# Side-chain changes in an antibody Fv directed at an excisionase-family protein

The target was an excisionase-family DNA binding domain-containing protein from Terriglobus roseus, and the binder was an antibody Fv.

Target sequence: MPNSEERVPLVSERMRSRLAGEVLTPKEVASELKLNERTVVRHLTEGKLPGVKVGSVWRIPRARLELFLWTGEV

Starting Fv: VH: EVQLVQSGAEVKKPGESLKISCKGSGYIFPFERVGWVRQMPGKGLEWMGVIIPGYGLSRYSPSFQGQVTISADKSISTAYLQWSSLKASDTAMYYCARDPDKKKRGIKRSLMVVWGKGTTVTVSS VL: QSVLTQPPSASGTPGQRVTISCSGSSSKFRSSNFYWYQQLPGTAPKLFIYRNNNRQSGVPDRFSGSKSGTSASLAISGLRSEDEADYYCAAVDYSNLLFVFGTGTKVTVL

The predicted pose of the binder on its target:
Amino acid sequence: MPNSEERVPLVSERMRSRLAGEVLTPKEVASELKLNERTVVRHLTEGKLPGVKVGSVWRIPRARLELFLWTGEV
Amino acid sequence: EVQLVQSGAEVKKPGESLKISCKGSGYIFPFERVGWVRQMPGKGLEWMGVIIPGYGLSRYSPSFQGQVTISADKSISTAYLQWSSLKASDTAMYYCARDPDKKKRGIKRSLMVVWGKGTTVTVSS
Amino acid sequence: QSVLTQPPSASGTPGQRVTISCSGSSSKFRSSNFYWYQQLPGTAPKLFIYRNNNRQSGVPDRFSGSKSGTSASLAISGLRSEDEADYYCAAVDYSNLLFVFGTGTKVTVL
Repeated sequence: MPNSEERVPLVSERMRSRLAGEVLTPKEVASELKLNERTVVRHLTEGKLPGVKVGSVWRIPRARLELFLWTGEV
Repeated sequence: EVQLVQSGAEVKKPGESLKISCKGSGYIFPFERVGWVRQMPGKGLEWMGVIIPGYGLSRYSPSFQGQVTISADKSISTAYLQWSSLKASDTAMYYCARDPDKKKRGIKRSLMVVWGKGTTVTVSS
Repeated sequence: QSVLTQPPSASGTPGQRVTISCSGSSSKFRSSNFYWYQQLPGTAPKLFIYRNNNRQSGVPDRFSGSKSGTSASLAISGLRSEDEADYYCAAVDYSNLLFVFGTGTKVTVL
């Protein structure tokens, strides 16, 4: 059972605080979700994952990614 | 039209195992969240946890962590809720729910819009 | 404890306005969007209001939602007998990244 996933309120609170401000690339997200990068970019374009495109570069704030994955909020 | 079809009512004894199902009709993309909600008789709604089969991710409310297993078989668009040993206090209605289908552009974020009709689980001696 | 507190009941006569409050701790819900579900007897919940004040498709415009700080409110103007149901608010607890339902309010039409 993965201990890095949410299991108790204290761990979630610490994780949220620790992850504030961290920004991921599509390649990093792909690695974490075990997808190829092209699929991550398509999901970002289709709005199935949260992210901000600055110029030609996707930026995925970890806090927003975690919130979206677990709750569906953006 | 998208539906969530839940398995039929269950009557069980304490100590028995149980696995109930929630199948998407009209296609559930495996990267959609499927959540589980408990409603004990005469009580309110309780969020139990969520699974995203295509990412291989699940997460539980602290009250349910270790009490149930949420799983999925993405090849048949089905999510599951499972107990290894039922208790009388597990007697409740269990709903599955998911977010709406996304539009390609201008995605509207609503939570738990599509609901199954529920599975009644009765656990008694 | 992540709790969204609602009054246990509310009532009105046909045509009256009924409001339902929903409140939680500032540390958990200050930044949250609030959702409202109607549950008719014997049926699954149905989303009525999403993200504080947006009506879901098919919901009559006599239903409205609002938010102030960590509190949300559902208002039903022009109360009708078909509005007799249980109503639940819901929001994300941002401390725990968990979805939370309110305690529920039974609306009775007198």

The site comprised helical residues Leu33, His43, Glu46 and Glu66 to Thr71, with loop residues Leu35, Gly47 to Pro50 and Gly72 to Val74. Numbering is sequential along each chain. Binder residues are marked heavy or light, and unmarked residues belong to the target.

All structures and binding outcomes were computed by a model, not measured. Each mutant was built on and compared with the best design so far, called the reference, which was initially the starting Fv.

## 1. Heavy F31H + heavy I52E + light V92R + light L98T

Heavy Phe31 lay against Leu35 and His43, and heavy Ile52 against Leu69. Light Val92 touched Thr71 and Glu73, while light Leu98 grazed Thr71. The mutant was far less likely to bind, by the model, and could not be placed reliably. Putting polar or charged groups at these largely nonpolar contacts was probably costly.

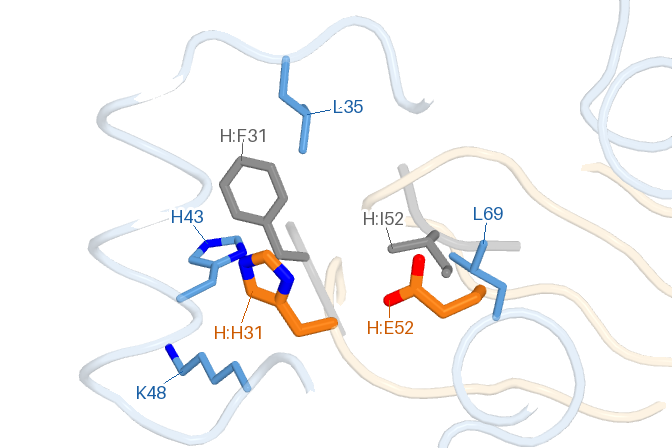
Heavy F31H + I52E near Leu35, His43 and Leu69, with old side chains gray, new ones orange and target residues blue. Dashes in these pictures mark polar contacts in a single prediction; the text goes by what most predictions agree on, which may be fewer bonds.

## 2. Heavy F29W + heavy F31Y + heavy R33Y + heavy K102R

Heavy Phe29 rested on Lys48, and heavy Phe31 on Leu35 and His43. Heavy Arg33 hydrogen-bonded to the Phe68 backbone, while heavy Lys102 brushed Gly47, Lys48 and Phe68. The combination underperformed in silico. Heavy Tyr31 bonded to His43 and heavy Tyr33 to the backbone from Phe68 to Trp70, but the Fv shifted. Heavy Leu111 and light Tyr35 lost contacts with Glu73, which may have outweighed the new bonds.

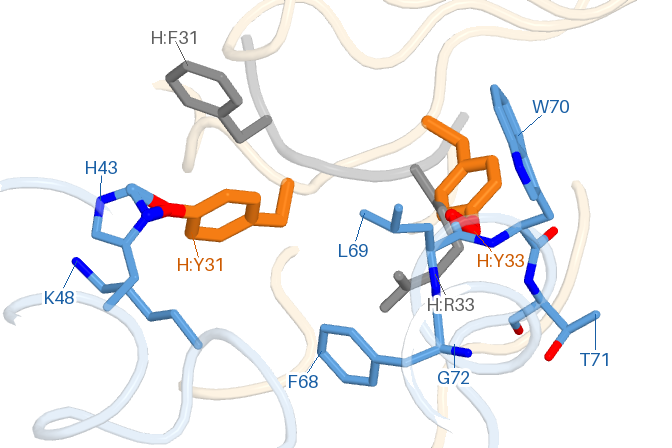
Heavy R33Y + F31Y near His43, Phe68, Leu69 and Trp70.

## 3. Heavy R33V + light N33R

Besides bonding to the Phe68 backbone, heavy Arg33 touched Gly72, and light Asn33 hydrogen-bonded to Glu73. The pair was predicted to weaken binding, and no dependable pose emerged. Valine's side chain cannot donate a hydrogen bond, and arginine may have been too long for the light-chain position.

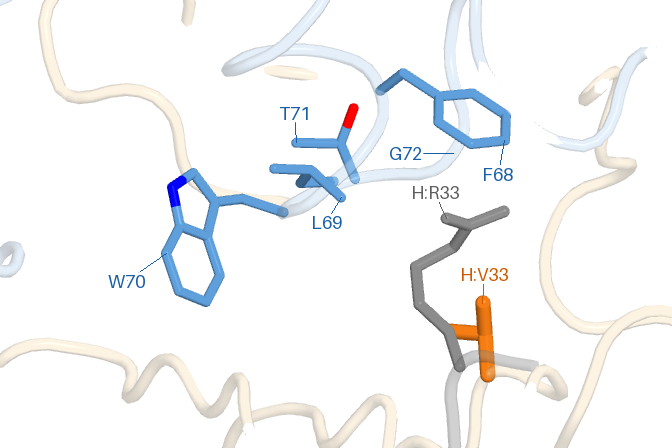
Heavy R33V, overlaid on the reference pose, near Phe68 to Gly72.

## 4. Heavy F31Y + light Y94R

Heavy Phe31 contacted Leu35 and His43, and light Tyr94 contacted Leu67. These changes were computed to be favorable, and the mutant became the reference. In a shifted pose, heavy Tyr31 lay against His43 and light Arg94 against Leu67. Tyrosine retained an aromatic ring, and arginine's aliphatic stem can cover a leucine, but the contacts did not explain the gain.

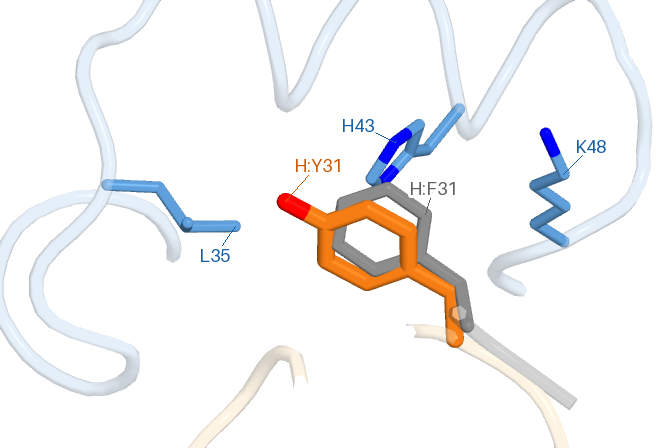
Heavy F31Y near Leu35, His43 and Lys48.

## 5. Heavy P30D + heavy I107L

Neither heavy Pro30 nor heavy Ile107 held a stable target contact in the new reference. Predicted binding was essentially unchanged, so the pair was not retained. Heavy Leu107 settled against Gly47, Pro50, Phe68 and Val74, and heavy Lys102 bonded to the Gly47 backbone, yet these additions brought no net benefit.

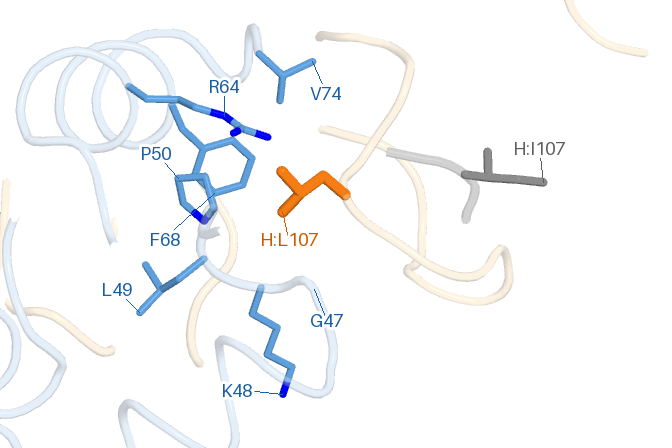
Heavy I107L, with the old binder overlaid on the new pose, near Gly47, Pro50, Phe68 and Val74.

## 6. Heavy L111Q + light L97V

Heavy Leu111 only skimmed Thr71 and Glu73, whereas light Leu97 covered Glu66, Leu67 and Trp70. By the model, this mutant was less likely to bind. Heavy Gln111 bonded to Glu73 and the Thr71 backbone, but the shorter light Val97 missed Glu66. The pose also moved, breaking the salt bridge between light Arg51 and Glu73, probably a poor exchange.

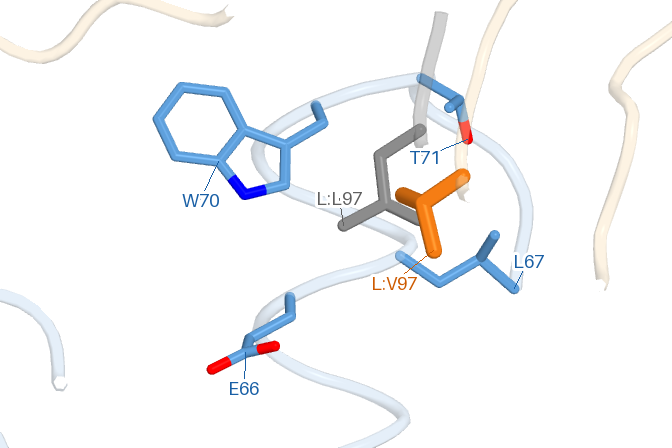
Light L97V near Glu66, Leu67 and Trp70.

## 7. Heavy Y55L + heavy L57M + heavy I107L + heavy K108E

Heavy Tyr55 spanned Leu33, Leu35, Leu49 and Leu69 and hydrogen-bonded to His43. Heavy Leu57 touched Trp70, while heavy Ile107 and Lys108 had no lasting partners. The mutant outperformed the reference in silico and replaced it.

Heavy Leu55 kept Leu33 and Leu35, and heavy Met57 kept Trp70. As the pose shifted, heavy Tyr31 took over the His43 bond and reached Leu49 and Leu69. The smaller side chain at heavy 55 may have made room for that ring, although no change was tested alone.

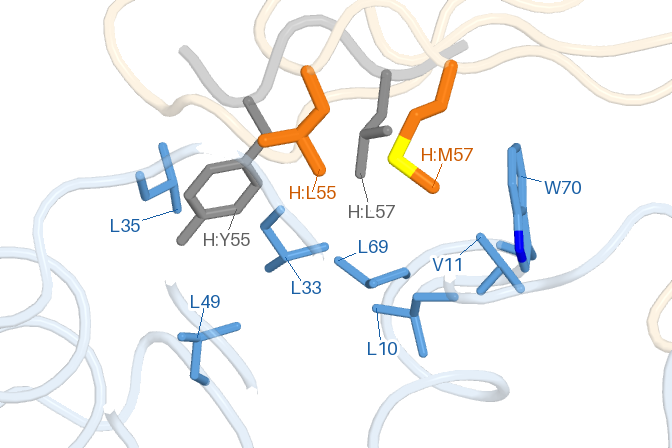
Heavy Y55L + L57M near Leu33, Leu35, Leu69 and Trp70.

## 8. Heavy P30D + light N96L

Heavy Pro30 now touched His43, while light Asn96 made no persistent contact. The changes were predicted to strengthen binding and were carried into the new reference. Heavy Asp30 stayed against His43, light Leu96 found no partner, and light Phe99 gained Thr71. Aspartate may suit a neighboring histidine that it did not reach in mutant 5, but an indirect effect of the leucine was also possible.

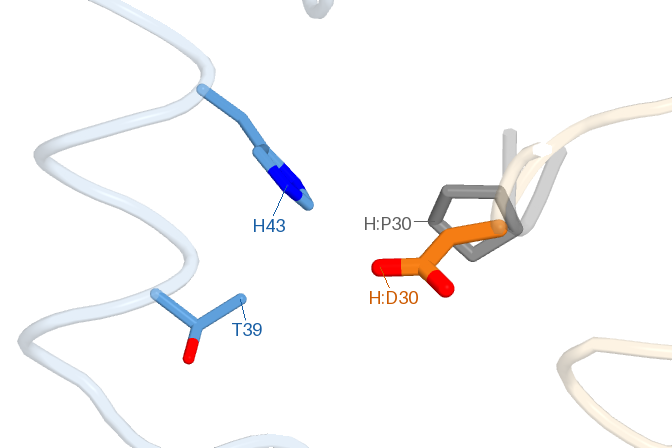
Heavy P30D near Thr39 and His43.

## 9. Heavy S58M + light R94F

Heavy Ser58 grazed Trp70, and light Arg94 rested on Leu67. The pair was computed to be neutral and was set aside. Both replacements kept those contacts, and a shift brought heavy Leu107 against Lys48. Covering Leu67 apparently required no positive charge.

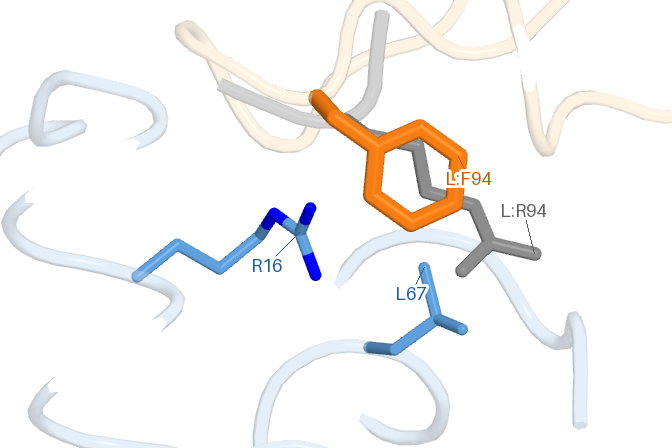
Light R94F near Arg16 and Leu67.

## 10. Heavy V34I + heavy S110I

Neither heavy Val34 nor heavy Ser110 consistently touched the target. The mutant performed like the reference in silico and was not adopted. The isoleucines also stayed clear of the target, so their added bulk probably had little to act on. Heavy Met57 lost Leu33 without evident cost.

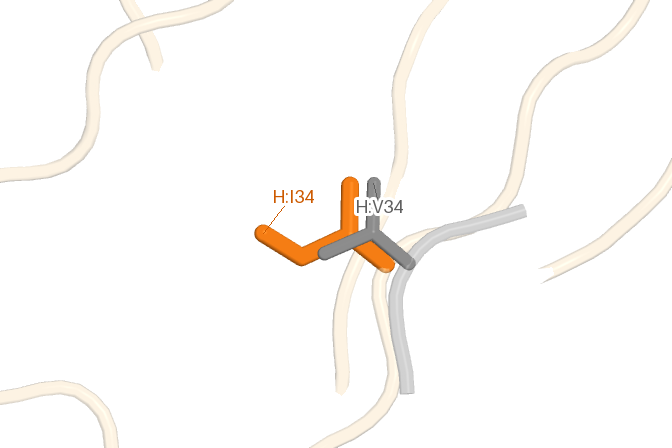
Heavy V34I, with no target residue close enough to be drawn.

## 11. Light N33Y + light F99G

Light Asn33 hydrogen-bonded to Glu73, and light Phe99 touched Thr71. The model found this mutant about as likely to bind, and the reference stood. Light Tyr33 lay against Glu73, while light Gly99 lost Thr71 and heavy Leu111 left Gly72 and Glu73. A new salt bridge from light Arg94 to Glu73 may have compensated.

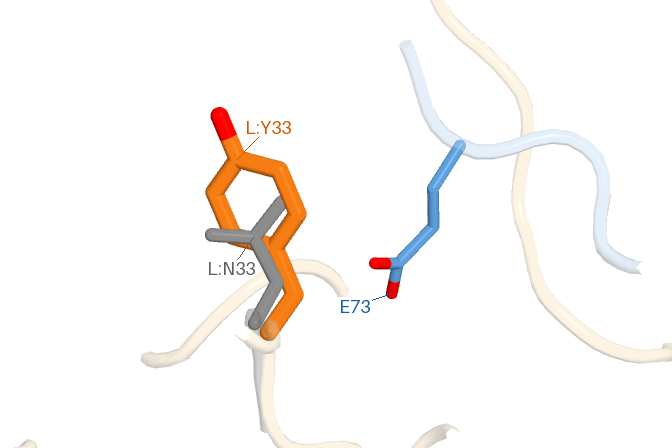
Light N33Y beside Glu73.

## 12. Light Y35N + light V92H

Light Tyr35 both contacted and hydrogen-bonded to Glu73, and light Val92 touched Thr71. The combination was computed to be unfavorable. Light His92 kept Thr71, but light Asn35 was apparently too short to reach Glu73. In the altered pose, heavy Arg33 traded its Phe68 and Leu69 backbone bonds for Trp70 and Thr71. A salt bridge from light Arg94 to Glu73 seemingly could not offset the disruption.

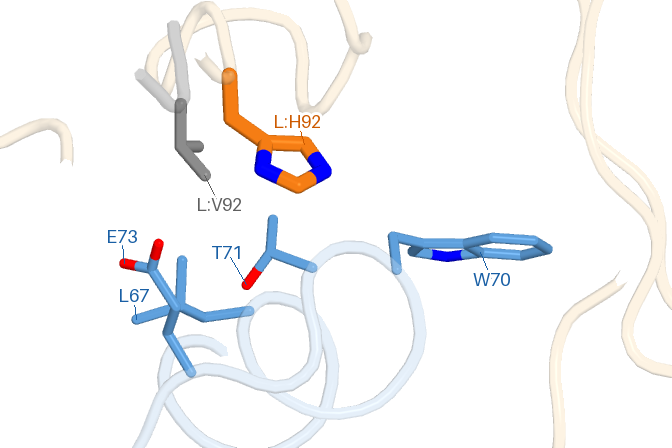
Light V92H near Leu67, Trp70, Thr71 and Glu73.

## 13. Heavy Y31H + heavy S58H

Heavy Tyr31 nestled among Leu35, His43, Leu49 and Leu69, bonding to His43, while heavy Ser58 brushed Trp70. The mutant underperformed severely in silico. The Fv moved, leaving heavy His31 against Leu35 and bonded to the Leu33 backbone, and heavy Asp30 lost His43. With heavy His58 still peripheral, the smaller, more polar ring at heavy 31 was the likelier cause.

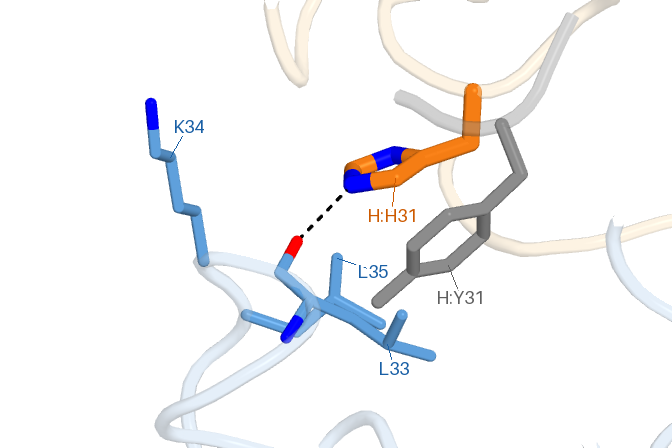
Heavy Y31H, with the old binder overlaid on the new pose, near Leu33, Lys34 and Leu35.

## 14. Heavy Y31N + light N33R

These changes replaced the tyrosine bonded to His43 and the asparagine bonded to Glu73. They were predicted to weaken binding greatly. In a displaced pose, heavy Asn31 only grazed Leu35, and light Arg33 formed no salt bridge with Glu73. A small amide probably could not stand in for a ring among leucines.

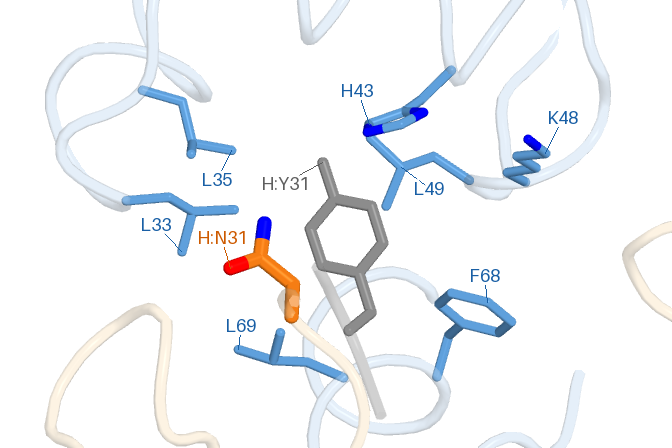
Heavy Y31N near Leu35, His43, Leu49 and Leu69.

## 15. Heavy Y31V + heavy S58F

Nonpolar residues replaced heavy Tyr31, in its leucine-lined pocket, and heavy Ser58, at the edge of Trp70. The result was computed to be strongly unfavorable. Heavy Val31 touched Lys48, Leu49 and Leu69 but missed Leu35 and His43, while heavy Phe58 reached Ser4 and Arg7. Hydrophobicity alone seemed insufficient at heavy 31.

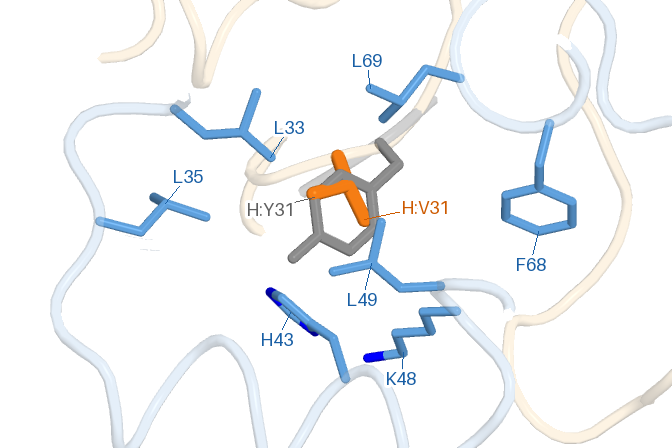
Heavy Y31V near Leu35, His43, Lys48, Leu49 and Leu69.

## 16. Heavy Y31R + heavy R59K

Heavy Tyr31 linked His43 with the nearby leucines, and heavy Arg59 lay against Trp70. By the model, the mutant was much less likely to bind. Heavy Lys59 preserved its contact, but the pose shifted and heavy Arg31 retained only Leu35. The pocket probably disfavored a charged group.

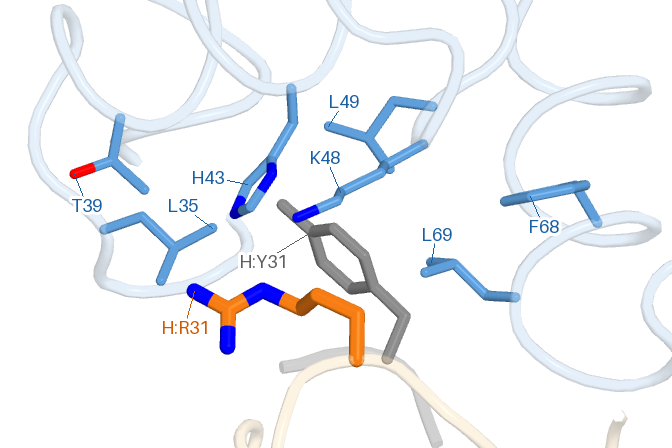
Heavy Y31R near Leu35, His43, Leu49 and Leu69.

## 17. Heavy Y31K + heavy V50P + light S95F + light L96G

Heavy Tyr31 occupied the His43 pocket and heavy Val50 touched Trp70, while light Ser95 and Leu96 lacked stable partners. The set heavily underperformed in silico. With the Fv repositioned, heavy Lys31 kept only Leu35, heavy Pro50 scarcely met Trp70, and light Phe95 grazed Arg16. Lysine apparently shared arginine's mismatch, though the other changes may have contributed.

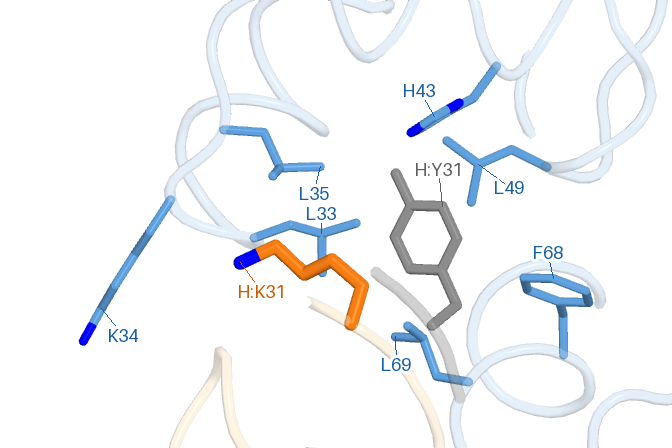
Heavy Y31K near Leu35, His43, Leu49 and Leu69.

## 18. Heavy V50W + heavy R59Y + heavy L107Y + light N33K

Heavy Val50 and Arg59 both contacted Trp70, and light Asn33 bonded to Glu73. Heavy Leu107 by now lay among Gly47, Leu49, Pro50, Phe68 and Val74. The changes were predicted to weaken binding sharply, and the complex could not be modelled with confidence. The large rings may have crowded surfaces that were already covered.

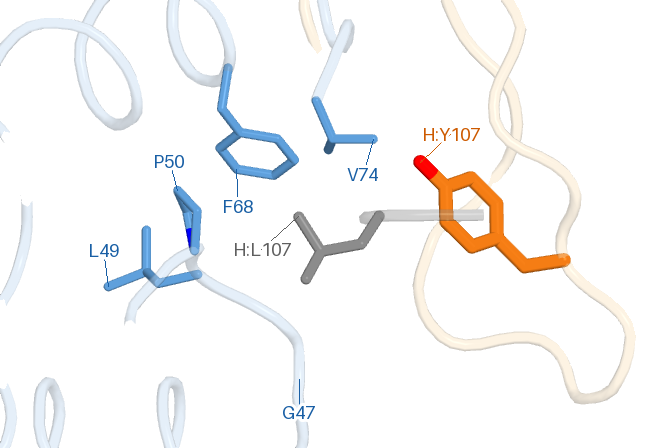
Heavy L107Y, overlaid on the reference pose, near Gly47, Leu49, Pro50, Phe68 and Val74.

## The best design and the preferences of the site

Mutant 8 was the best overall, with a confidently modelled interface and far stronger predicted binding than the starting Fv. It carried heavy P30D + F31Y + Y55L + L57M + I107L + K108E and light Y94R + N96L.

Final Fv: VH: EVQLVQSGAEVKKPGESLKISCKGSGYIFDYERVGWVRQMPGKGLEWMGVIIPGLGMSRYSPSFQGQVTISADKSISTAYLQWSSLKASDTAMYYCARDPDKKKRGLERSLMVVWGKGTTVTVSS VL: QSVLTQPPSASGTPGQRVTISCSGSSSKFRSSNFYWYQQLPGTAPKLFIYRNNNRQSGVPDRFSGSKSGTSASLAISGLRSEDEADYYCAAVDRSLLLFVFGTGTKVTVL

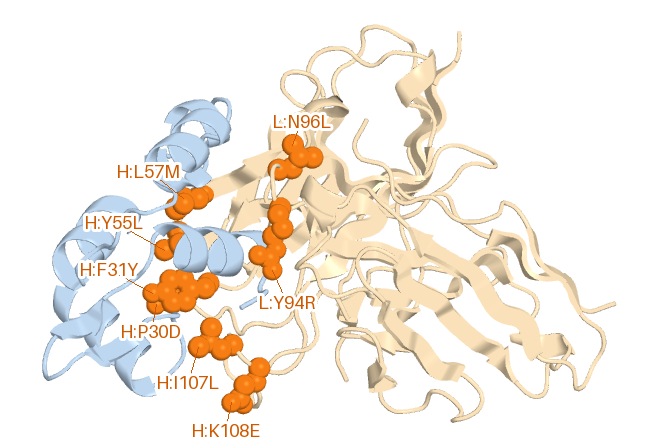
The final complex, with the target pale blue, the binder pale orange and side chains differing from the start as orange spheres.

The predictions most clearly favored tyrosine at heavy 31, with its ring among Leu35, Leu49 and Leu69 and a hydrogen bond to His43. They favored it flanked by heavy Asp30 and a compact heavy Leu55. Heavy Val50, Ile52, Met57 and Arg59 supplied non-aromatic packing around Trp70, heavy Arg33 bonded to the Phe68 and Leu69 backbone, and heavy Leu107 covered the patch around Pro50. Light Leu97 and Arg94 covered Leu67, while Glu73 was served by hydrogen-bonding partners, especially light Tyr35.

Although changes were never tested singly, the predictions argued against small or positively charged replacements at heavy 31, and against giving up heavy Arg33 or light Tyr35. They also disfavored arginine or lysine at light 33, despite the nearby glutamate, and adding several bulky rings at once where the target was already covered.